Researcher: The surface this antibody Fv covers is a patch of strands and loops on the AP-3 complex subunit mu (apm3) of Schizosaccharomyces pombe.

The target is: TNEFFIHVLERVSAVYQPNGKLAFGTVKSDMECKCQISGMPLLLLSLRPGTKLGNVRFHQSVNLKRWKQHPDQIEFIPPDGKFTLASFQTDFATQKSLPVVVEAKNKLDGRFEVRIRNTGKKSVENLKILITIPQALKSVTVTEGNYIFRASKYTHMEEGILEWSVKKLAWTSPALVLTGFLAPLKKDANSTEESSSYSKLEHLDLQYKLQGSTLHNFKVESLKMLNHPDKKSYKGVKHTIIAQNVSFR

The starting design is: VH: EVQLVQSGAEVKKPGATVKISCKVSGYTFTDFYIHWVQQAPGKGLEWMGKINPHSGKTNYNQKFQDKATITADKSTDTAYMELSSLRSEDTAVYFCATEIELFWRYAFDIWGQGTLVTVSS VL: DIQMTQSPSSVSASVGDRVTITCKASQGIDSYVAWYQQKPGKAPKLLIYAASSLQSGVPSRFSGSGSGTDFTLTISSLQPEDFATYYCQQYEDYTFGGGTKVEIK

Here is the predicted structure of the unmutated complex.
């Protein structure tokens, strides 16, 4: 075969405000490549003009002189098979946001409800919702997926992290719902009366994977083989967002 | 649609008692606090107290703790505030409001329409 | 009780003006401050919660900021329907500011 594949992996950290607005977000990206071109091809990868790559680090085969002179061109001789061509950082492009939105409620009877929706146009995969639970957890139900409660690593603590896992959240799906029930707080040892009060749940984190979308304006424009200019090779470019440090606070 | 519907205006003489109702619809009555707020004529808003309709537990602003008694009736989804020993300075509009406890939101989301209580001789 | 000192008590403004209203808490509080709009004869309406988060259905010309003791509500371009009284509220013990009446100049 005579093909070269580029997989841009966008690892995202973000903090969202209660109204759904992005307070902070960064993207750390890796260009993971797979070379199936025989011989020792000299390749020129051209990016969209005006692309800026923050804190970029290149594979050792990259011609750094060309990069310094033309910071939208990456010239290199790839190794066979898989390798990382570049690692870099960007901010979210203007008006870009992650598609999974969350609504969460605390109820006075110790129940809480977490609703999640996909507002994008592509399915979300391997969704994990991490809910910090500040007191004993009595029960959980979910409309889809599975859950695990992981108690605090400090022994005897009734607190922990509730992990809700959903394999796929389609963009056409109705909201998915987790309902949990906290056990009531106990009064001090000098009281015979059990308290009906509950700590409030105020924090959750998300993790998921989203294919075919990007949070920045990065684009591969072309790939040319400089040492065989008339020879054609096929390129494939794929983007994956990995949301890994996303919180709603 | 969430609604808080209050009882109608009252005219009372000094020394009387009035009981204002606040009927909740559109959500499970016992899920969220009900608050009461006073607004005297030409004045600002003043928080009076709240009730947890699930437990019946109340908390009051110290100013109103000898004036107001807040209760809830789970069978009718209705909260009540009783004002005792009415004086002319108790003339005000009284509002009920919900506090919906979202993970990161604290606010009175939905308000009743208000009940005018007029105390005159 | 935590006191919320709201200023100014009134402001005269024209349509299109930028209006800024402040509340100062008597002691440090987190960002648990709400802002309400009230028109004559009506119940208050929630505009802003958590100091800076816009309530659903509220126009984007409204914004909130602040933390600790100093909080601000801003109307970026005043509209005719914005003539009303505005209140802040803190959520440690639920006290309201004294209100700010926004009037046509």
């Amino acid at each position: 075969t005579n093909e070269f594949f580029i997989h841009v992996l966008e690892r995202v950290s973000a903090v969202y405000q209660p109204n759904g607005k992005l307070a902070f977000g960064t993207v750390k990206s890796d260009m993971e490549c797979k070379c199936q071109i025989s011989g020792m091809p000299l390749l020129l990868l051209s990016l969209r003009p005006g692309t800026k790559l923050g804190n970029v680090r290149f594979h050792q085969s990259v011609n750094l002189k060309r990069w310094k002179q033309h910071p939208d061109q990456i010239e290199f001789i790839p190794p066979d098979g898989k390798f990382t061509l570049a690692s870099f950082q960007t901010d979210f492009a203007t008006q870009k946001s992650l598609p999974v939105v969350v609504e969460a409620k605390n109820k006075l009877d110790g129940r809480f409800e977490v609703r999640i929706r996909n507002t994008g146009k592509k399915s979300v995969e391997n969704l994990k919702i991490l809910i910090t639970i500040p007191q004993a957890l009595k029960s959980v139900t979910v409309t889809e997926g599975n859950y695990i409660f992981r108690a605090s690593k400090y022994t005897h603590m009734e607190e922990g992290i509730l992990e809700w896992s959903v394999k796929k959240l389609a963009w056409t799906s109705p909201a998915l719902v987790l309902t949990g029930f906290l056990a009531p707080l106990k009064k001090d040892a000098n009281s015979t009366e059990e308290s009906s009060s509950y700590s409030k749940l105020e924090h959750l984190d998300l993790q998921y994977k989203l294919q075919g979308s990007t949070l920045h304006n990065f684009k591969v424009e072309s790939l040319k083989m400089l040492n065989h200019p008339d020879k054609k090779s096929y390129k494939g470019v794929k983007h994956t967002i990995i949301a890994q440090n996303v919180s709603f606070r | 649609e969430v609604q808080l519907v209050q009882s109608g205006a009252e005219v009372k003489k000094p020394g009387a008692t009035v009981k204002i109702s606040c009927k909740v619809s559109g959500y499970t009555f016992t899920d969220f606090y009900i608050h009461w707020v006073q607004q005297a004529p030409g004045k600002g808003l003043e928080w009076m107290g709240k009730i947890n309709p699930h437990s019946g537990k109340t908390n009051y602003n110290q100013k109103f703790q000898d004036k107001a008694t807040i209760t809830a009736d789970k069978s009718t989804d209705t909260a009540y505030m009783e004002l005792s020993s009415l004086r002319s300075e108790d003339t005000a509009v009284y509002f009920c409001a919900t506090e919906i406890e979202l993970f990161w939101r604290y606010a009175f989301d939905i308000w009743g329409q208000g009940t005018l209580v007029t105390v005159s001789s | 009780d935590i006191q919320m000192t709201q200023s100014p008590s009134s402001v005269s403004a024209s349509v299109g003006d930028r209006v800024t209203i402040t509340c100062k808490a008597s002691q440090g509080i987190d960002s648990y401050v709400a802002w309400y709009q009230q028109k004559p004869g009506k119940a208050p309406k929630l505009l802003i919660y958590a100091a800076s988060s816009l309530q659903s259905g509220v126009p984007s010309r409204f914004s909130g900021s602040g933390s600790g003791t100093d909080f601000t509500l801003t109307i970026s371009s005043l509209q005719p329907e914005d003539f009303a009284t505005y209140y802040c509220q803190q959520y440690e013990d639920y006290t309201f500011g004294g209100g700010t009446k926004v009037e046509i100049k």

Modeller: All structures and binding outcomes here are computed predictions, with no laboratory measurement behind them. Numbering runs sequentially along each chain, and "the parent" is the best design so far.

Researcher: The first step changes VH phenylalanine 103 to tyrosine, in CDR-H3. What happens?

Modeller: Computed binding goes down. The mutation adds a polar hydroxyl to the ring, but neither design can be placed reliably on the target, so contacts offer no explanation. The start remains the parent.

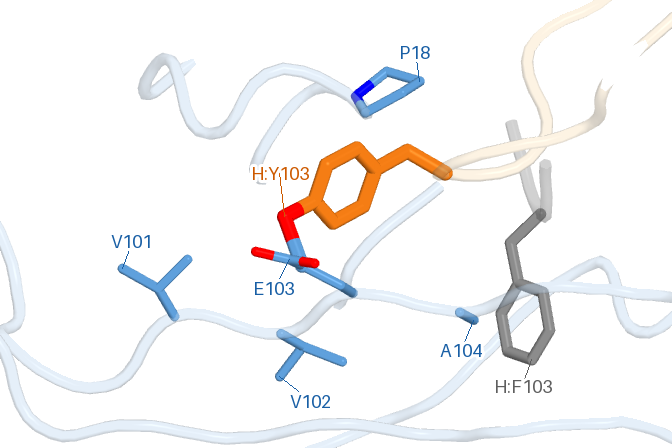
VH phenylalanine 103 to tyrosine near target Pro18 and Val101 through Ala104, with the old binder overlaid on the new pose, the old side chain gray, the new orange and target residues blue. The close-ups each come from a single predicted structure, whose polar contacts are dashed; the text follows the consensus of the predictions, so the two can differ.

Researcher: What about VH phenylalanine 32 to glycine in CDR-H1, with VL serine 53 to tryptophan in CDR-L2?

Modeller: The pair underperforms in silico and is dropped. One mutation removes a ring and the other adds bulk, but the pose stays uncertain and their effects can't be separated.

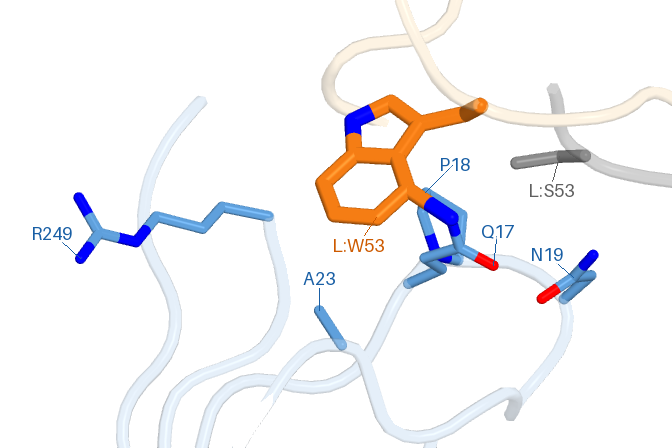
VL serine 53 to tryptophan near target Gln17, Pro18, Asn19 and Arg249.

Researcher: And VH phenylalanine 32 to tyrosine, with VH glutamate 101 to glycine in CDR-H3?

Modeller: That is predicted to boost binding, and it becomes the parent. A credible pose appears, with VH Tyr32 against target Lys107 and VH Gly101 hydrogen bonding backbone to backbone with target Asn106. Glycine, small and flexible, may let the loop approach that strand, though either mutation could contribute.

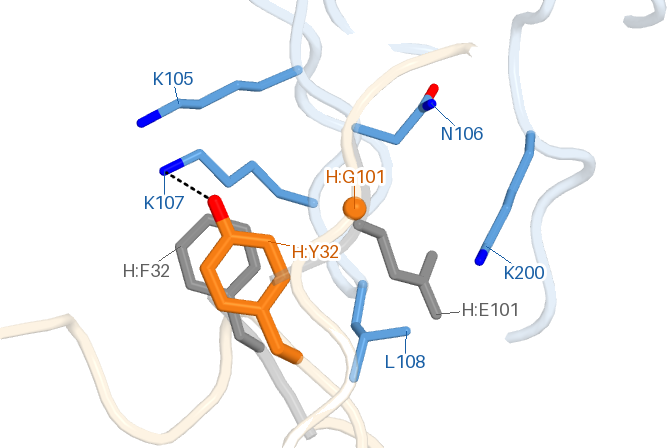
VH glutamate 101 to glycine and phenylalanine 32 to tyrosine near target Lys105 through Leu108.

Researcher: Next come VH tyrosine 33 to leucine, in CDR-H1, and VH glycine 101 to glutamate.

Modeller: Computed binding falls sharply, so the parent stays. There, VH Tyr33 rests against target Leu108 and VH Gly101 bonds to target Asn106. With a branched side chain replacing the ring and glutamate restored, no dependable pose remains.

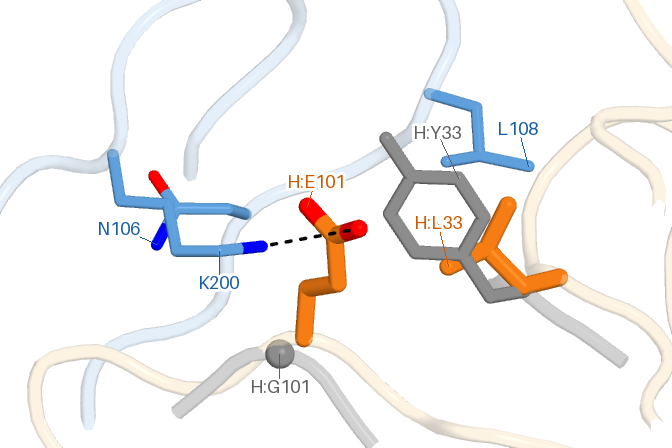
VH glycine 101 to glutamate and tyrosine 33 to leucine near target Asn106, Leu108 and Lys200.

Researcher: What if VH glycine 101 to glutamate comes with VH phenylalanine 103 to isoleucine?

Modeller: This is predicted to be very harmful and isn't kept. The parent's VH Phe103 pairs its backbone with target Ala104 and nestles among target residues including Phe112, Ile131 and Leu201. The variant's placement is unreliable. Isoleucine may fill that hydrophobic site poorly, but the glutamate alone could account for the loss.

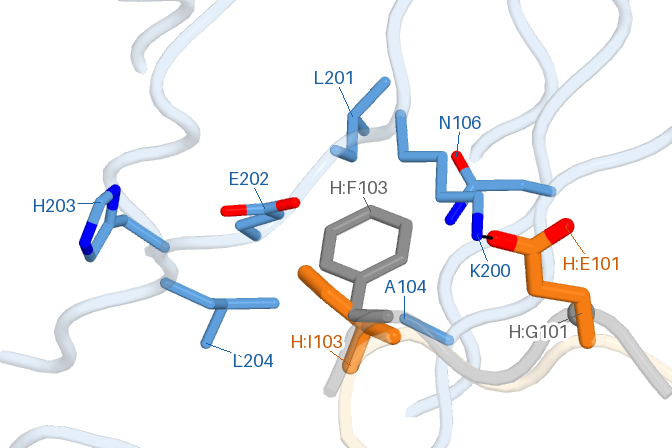
VH phenylalanine 103 to isoleucine and glycine 101 to glutamate near target Ala104, Asn106 and Leu201.

Researcher: How does VH lysine 57 to asparagine fare, in CDR-H2?

Modeller: Computed binding is about level, and the parent stands. Lysine only grazes target Ser195 and Ser196, whereas asparagine hydrogen bonds to target Glu194. VH Asn52 and Ser55 also gain bonds to that loop, but lost packing, such as VH His54 against target Leu108, may offset them.

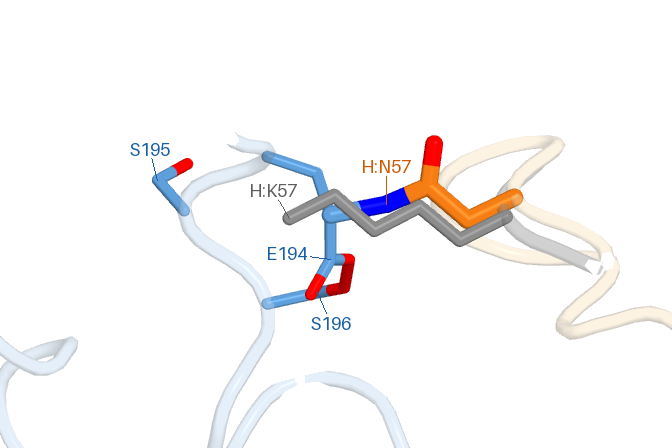
VH lysine 57 to asparagine near target Glu194, Ser195 and Ser196.

Researcher: And VH glutamate 99 to glutamine, in CDR-H3?

Modeller: It is expected to reduce affinity greatly, so glutamate stays. VH Glu99 forms a salt bridge with target Lys200, and with glutamine the pose becomes uncertain. The two side chains are similar in size, which suggests that the negative charge matters.

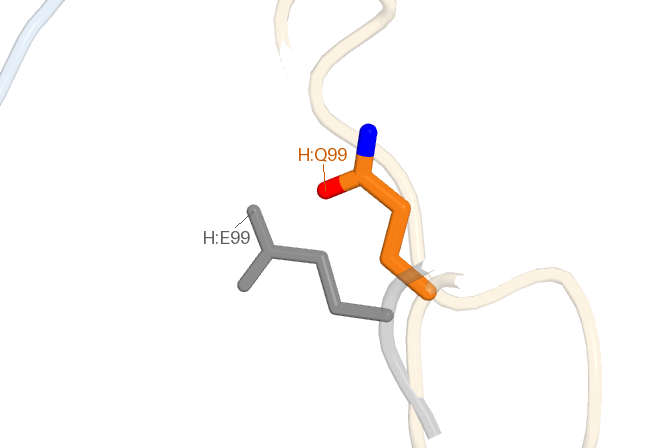
VH glutamate 99 to glutamine, with the old binder overlaid on the new pose and no target residue close enough to draw.

Researcher: Suppose VH tyrosine 33 to alanine accompanies VH glycine 101 to glutamate.

Modeller: The variant underperforms badly in silico and is discarded. It lacks a trustworthy pose, leaving the parent's contacts with target Leu108 and Asn106 in doubt. Every step restoring VH Glu101 brings a large drop, which hints at crowding against the strand, but none changes it alone.

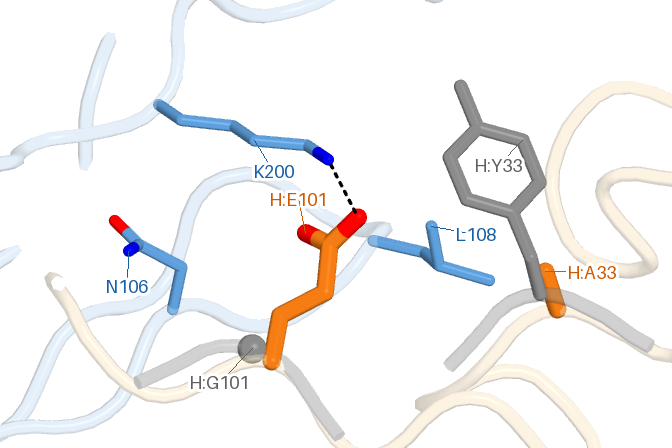
VH glycine 101 to glutamate and tyrosine 33 to alanine near target Asn106, Leu108 and Lys200.

Researcher: What does VH lysine 57 to glycine do?

Modeller: Computed binding goes up, making this the parent. Glycine only brushes target Thr192 and Glu194, but VH Tyr33 and Asn52 gain hydrogen bonds to target Glu194. Removing the side chain may let the target loop settle against these neighbours in a way that neither lysine nor asparagine allows.

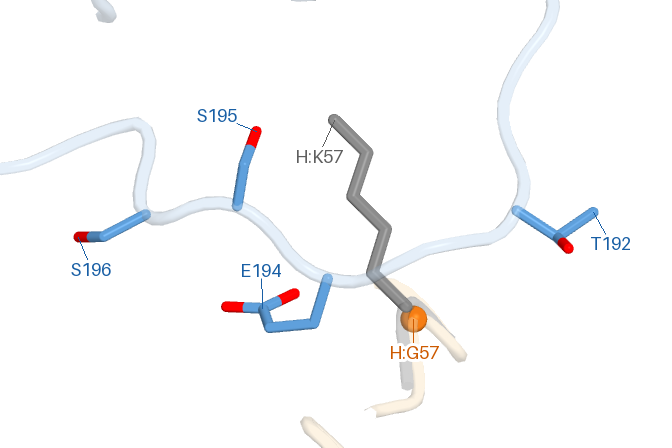
VH lysine 57 to glycine near target Thr192, Glu194, Ser195 and Ser196.

Researcher: And VH arginine 105 to tryptophan, in CDR-H3?

Modeller: That is predicted to diminish binding, so arginine stays. Both residues bond to target Lys200 through their backbone, and the contact changes lie elsewhere. VH Tyr32 loses target Lys107 and VH Asn52 loses target Glu194. A new salt bridge from VH Lys50 to target Glu194, and contact between VH Asn59 and target Glu193, apparently don't compensate.

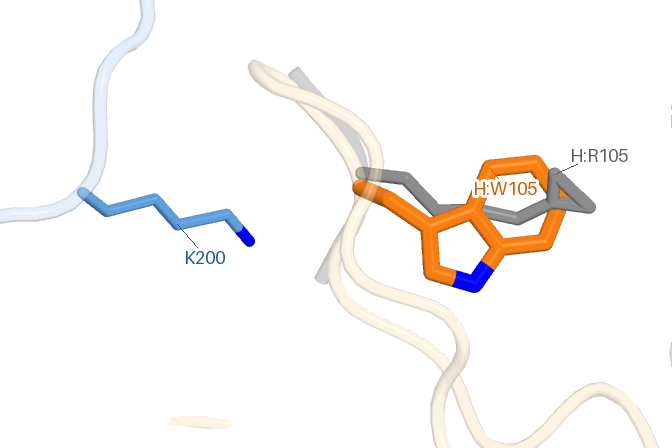
VH arginine 105 to tryptophan near target Lys200.

Researcher: Next door, what about VH tryptophan 104 to glutamine?

Modeller: Computed binding drops steeply, and the parent is retained. VH Trp104 lies against target Pro18, Ala104, Phe248 and Arg249, while the variant can't be placed with confidence. A smaller, polar amide probably cannot replace that broad ring surface.

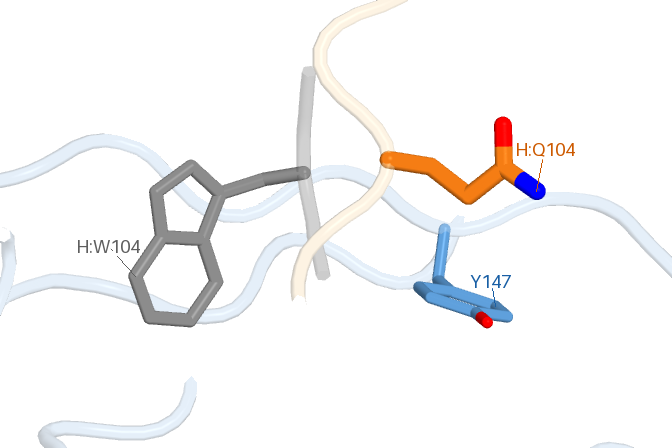
VH tryptophan 104 to glutamine near target Tyr147, with the old binder overlaid on the new pose.

Researcher: How about VH lysine 50 to histidine, in CDR-H2, with VH arginine 105 to aspartate?

Modeller: Together they are expected to reduce affinity severely, and neither is kept. In the parent, VH Lys50 skims target Glu194 and the VH Arg105 backbone bonds to target Lys200. The variant has no reliable pose. Losing positive charge near a glutamate-rich target loop could be costly, but I can't assign that to one mutation.

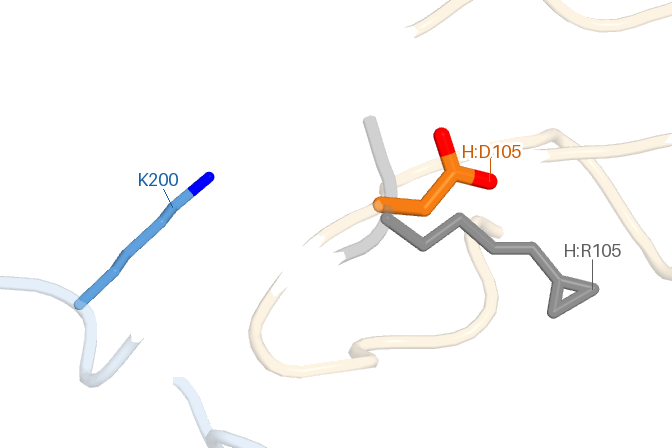
VH arginine 105 to aspartate near target Lys200.

Researcher: And VH lysine 50 to arginine, with VH leucine 102 to tyrosine in CDR-H3?

Modeller: This pair outperforms the parent in silico and replaces it. VH Tyr102 keeps leucine's contact with target Lys105 and its backbone bond to target Lys200, and also reaches target Glu103. VH Arg50, like lysine, scarcely meets target Glu194, and VH Tyr106 loses packing against target Glu202. The ring's wider coverage of the strand may explain the gain, though the mutations aren't tested separately.

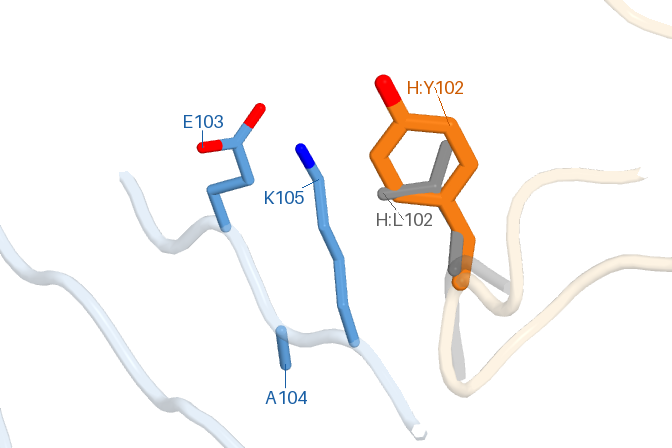
VH leucine 102 to tyrosine near target Glu103, Ala104 and Lys105.

Researcher: What about VH threonine 30 to glutamate, in CDR-H1, with VL serine 53 to tyrosine?

Modeller: They are predicted to be harmless but bring no gain, so the parent stays. Either residue at VH 30 hardly reaches target Leu108. VL Tyr53 meets target Gln17 and Arg249 more fully than serine does, but VH Tyr102 loses target Glu103 and VH Trp104 loses target Val102, perhaps cancelling the benefit.

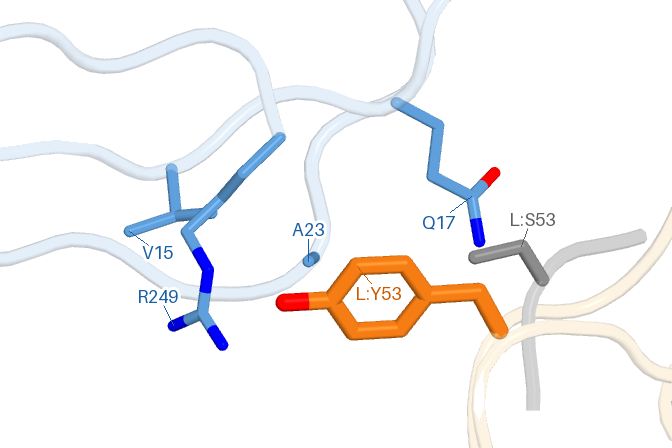
VL serine 53 to tyrosine near target Val15, Gln17, Ala23 and Arg249.

Researcher: Which design is best overall?

Modeller: The one carrying VH Tyr32, Arg50, Gly57, Gly101 and Tyr102, with VL unchanged. It far outperforms the start in silico, and its predicted interface is moderately confident.

Its sequence is: VH: EVQLVQSGAEVKKPGATVKISCKVSGYTFTDYYIHWVQQAPGKGLEWMGRINPHSGGTNYNQKFQDKATITADKSTDTAYMELSSLRSEDTAVYFCATEIGYFWRYAFDIWGQGTLVTVSS VL: DIQMTQSPSSVSASVGDRVTITCKASQGIDSYVAWYQQKPGKAPKLLIYAASSLQSGVPSRFSGSGSGTDFTLTISSLQPEDFATYYCQQYEDYTFGGGTKVEIK

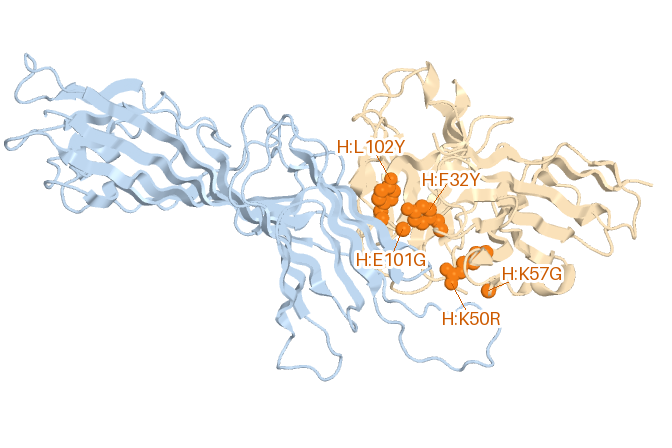
The whole final complex, with the target pale blue, the binder pale orange and side chains that differ from the start as orange spheres.

Researcher: So what does this target want from a binder?

Modeller: The predictions favor a CDR-H3 that pairs its backbone with the target strand at Ala104 and Asn106, with glycine at VH 101 followed by aromatic Tyr102, Phe103 and Trp104. They also favor an acid at VH 99, probably for target Lys200.

Around that core, VH Asp31 forms salt bridges with target Lys107 and Arg111, while VH Tyr33 and Asn52 cover target Leu108 and hydrogen bond to target Glu194, apparently helped by glycine at VH 57. VL plays a smaller part.

The predictions argue against neutralizing VH Glu99, swapping VH Trp104 for a smaller polar residue, or putting tryptophan at VH 105. Glutamate at VH 101 and aspartate at VH 105 also look unfavorable, though that evidence comes only from paired mutations.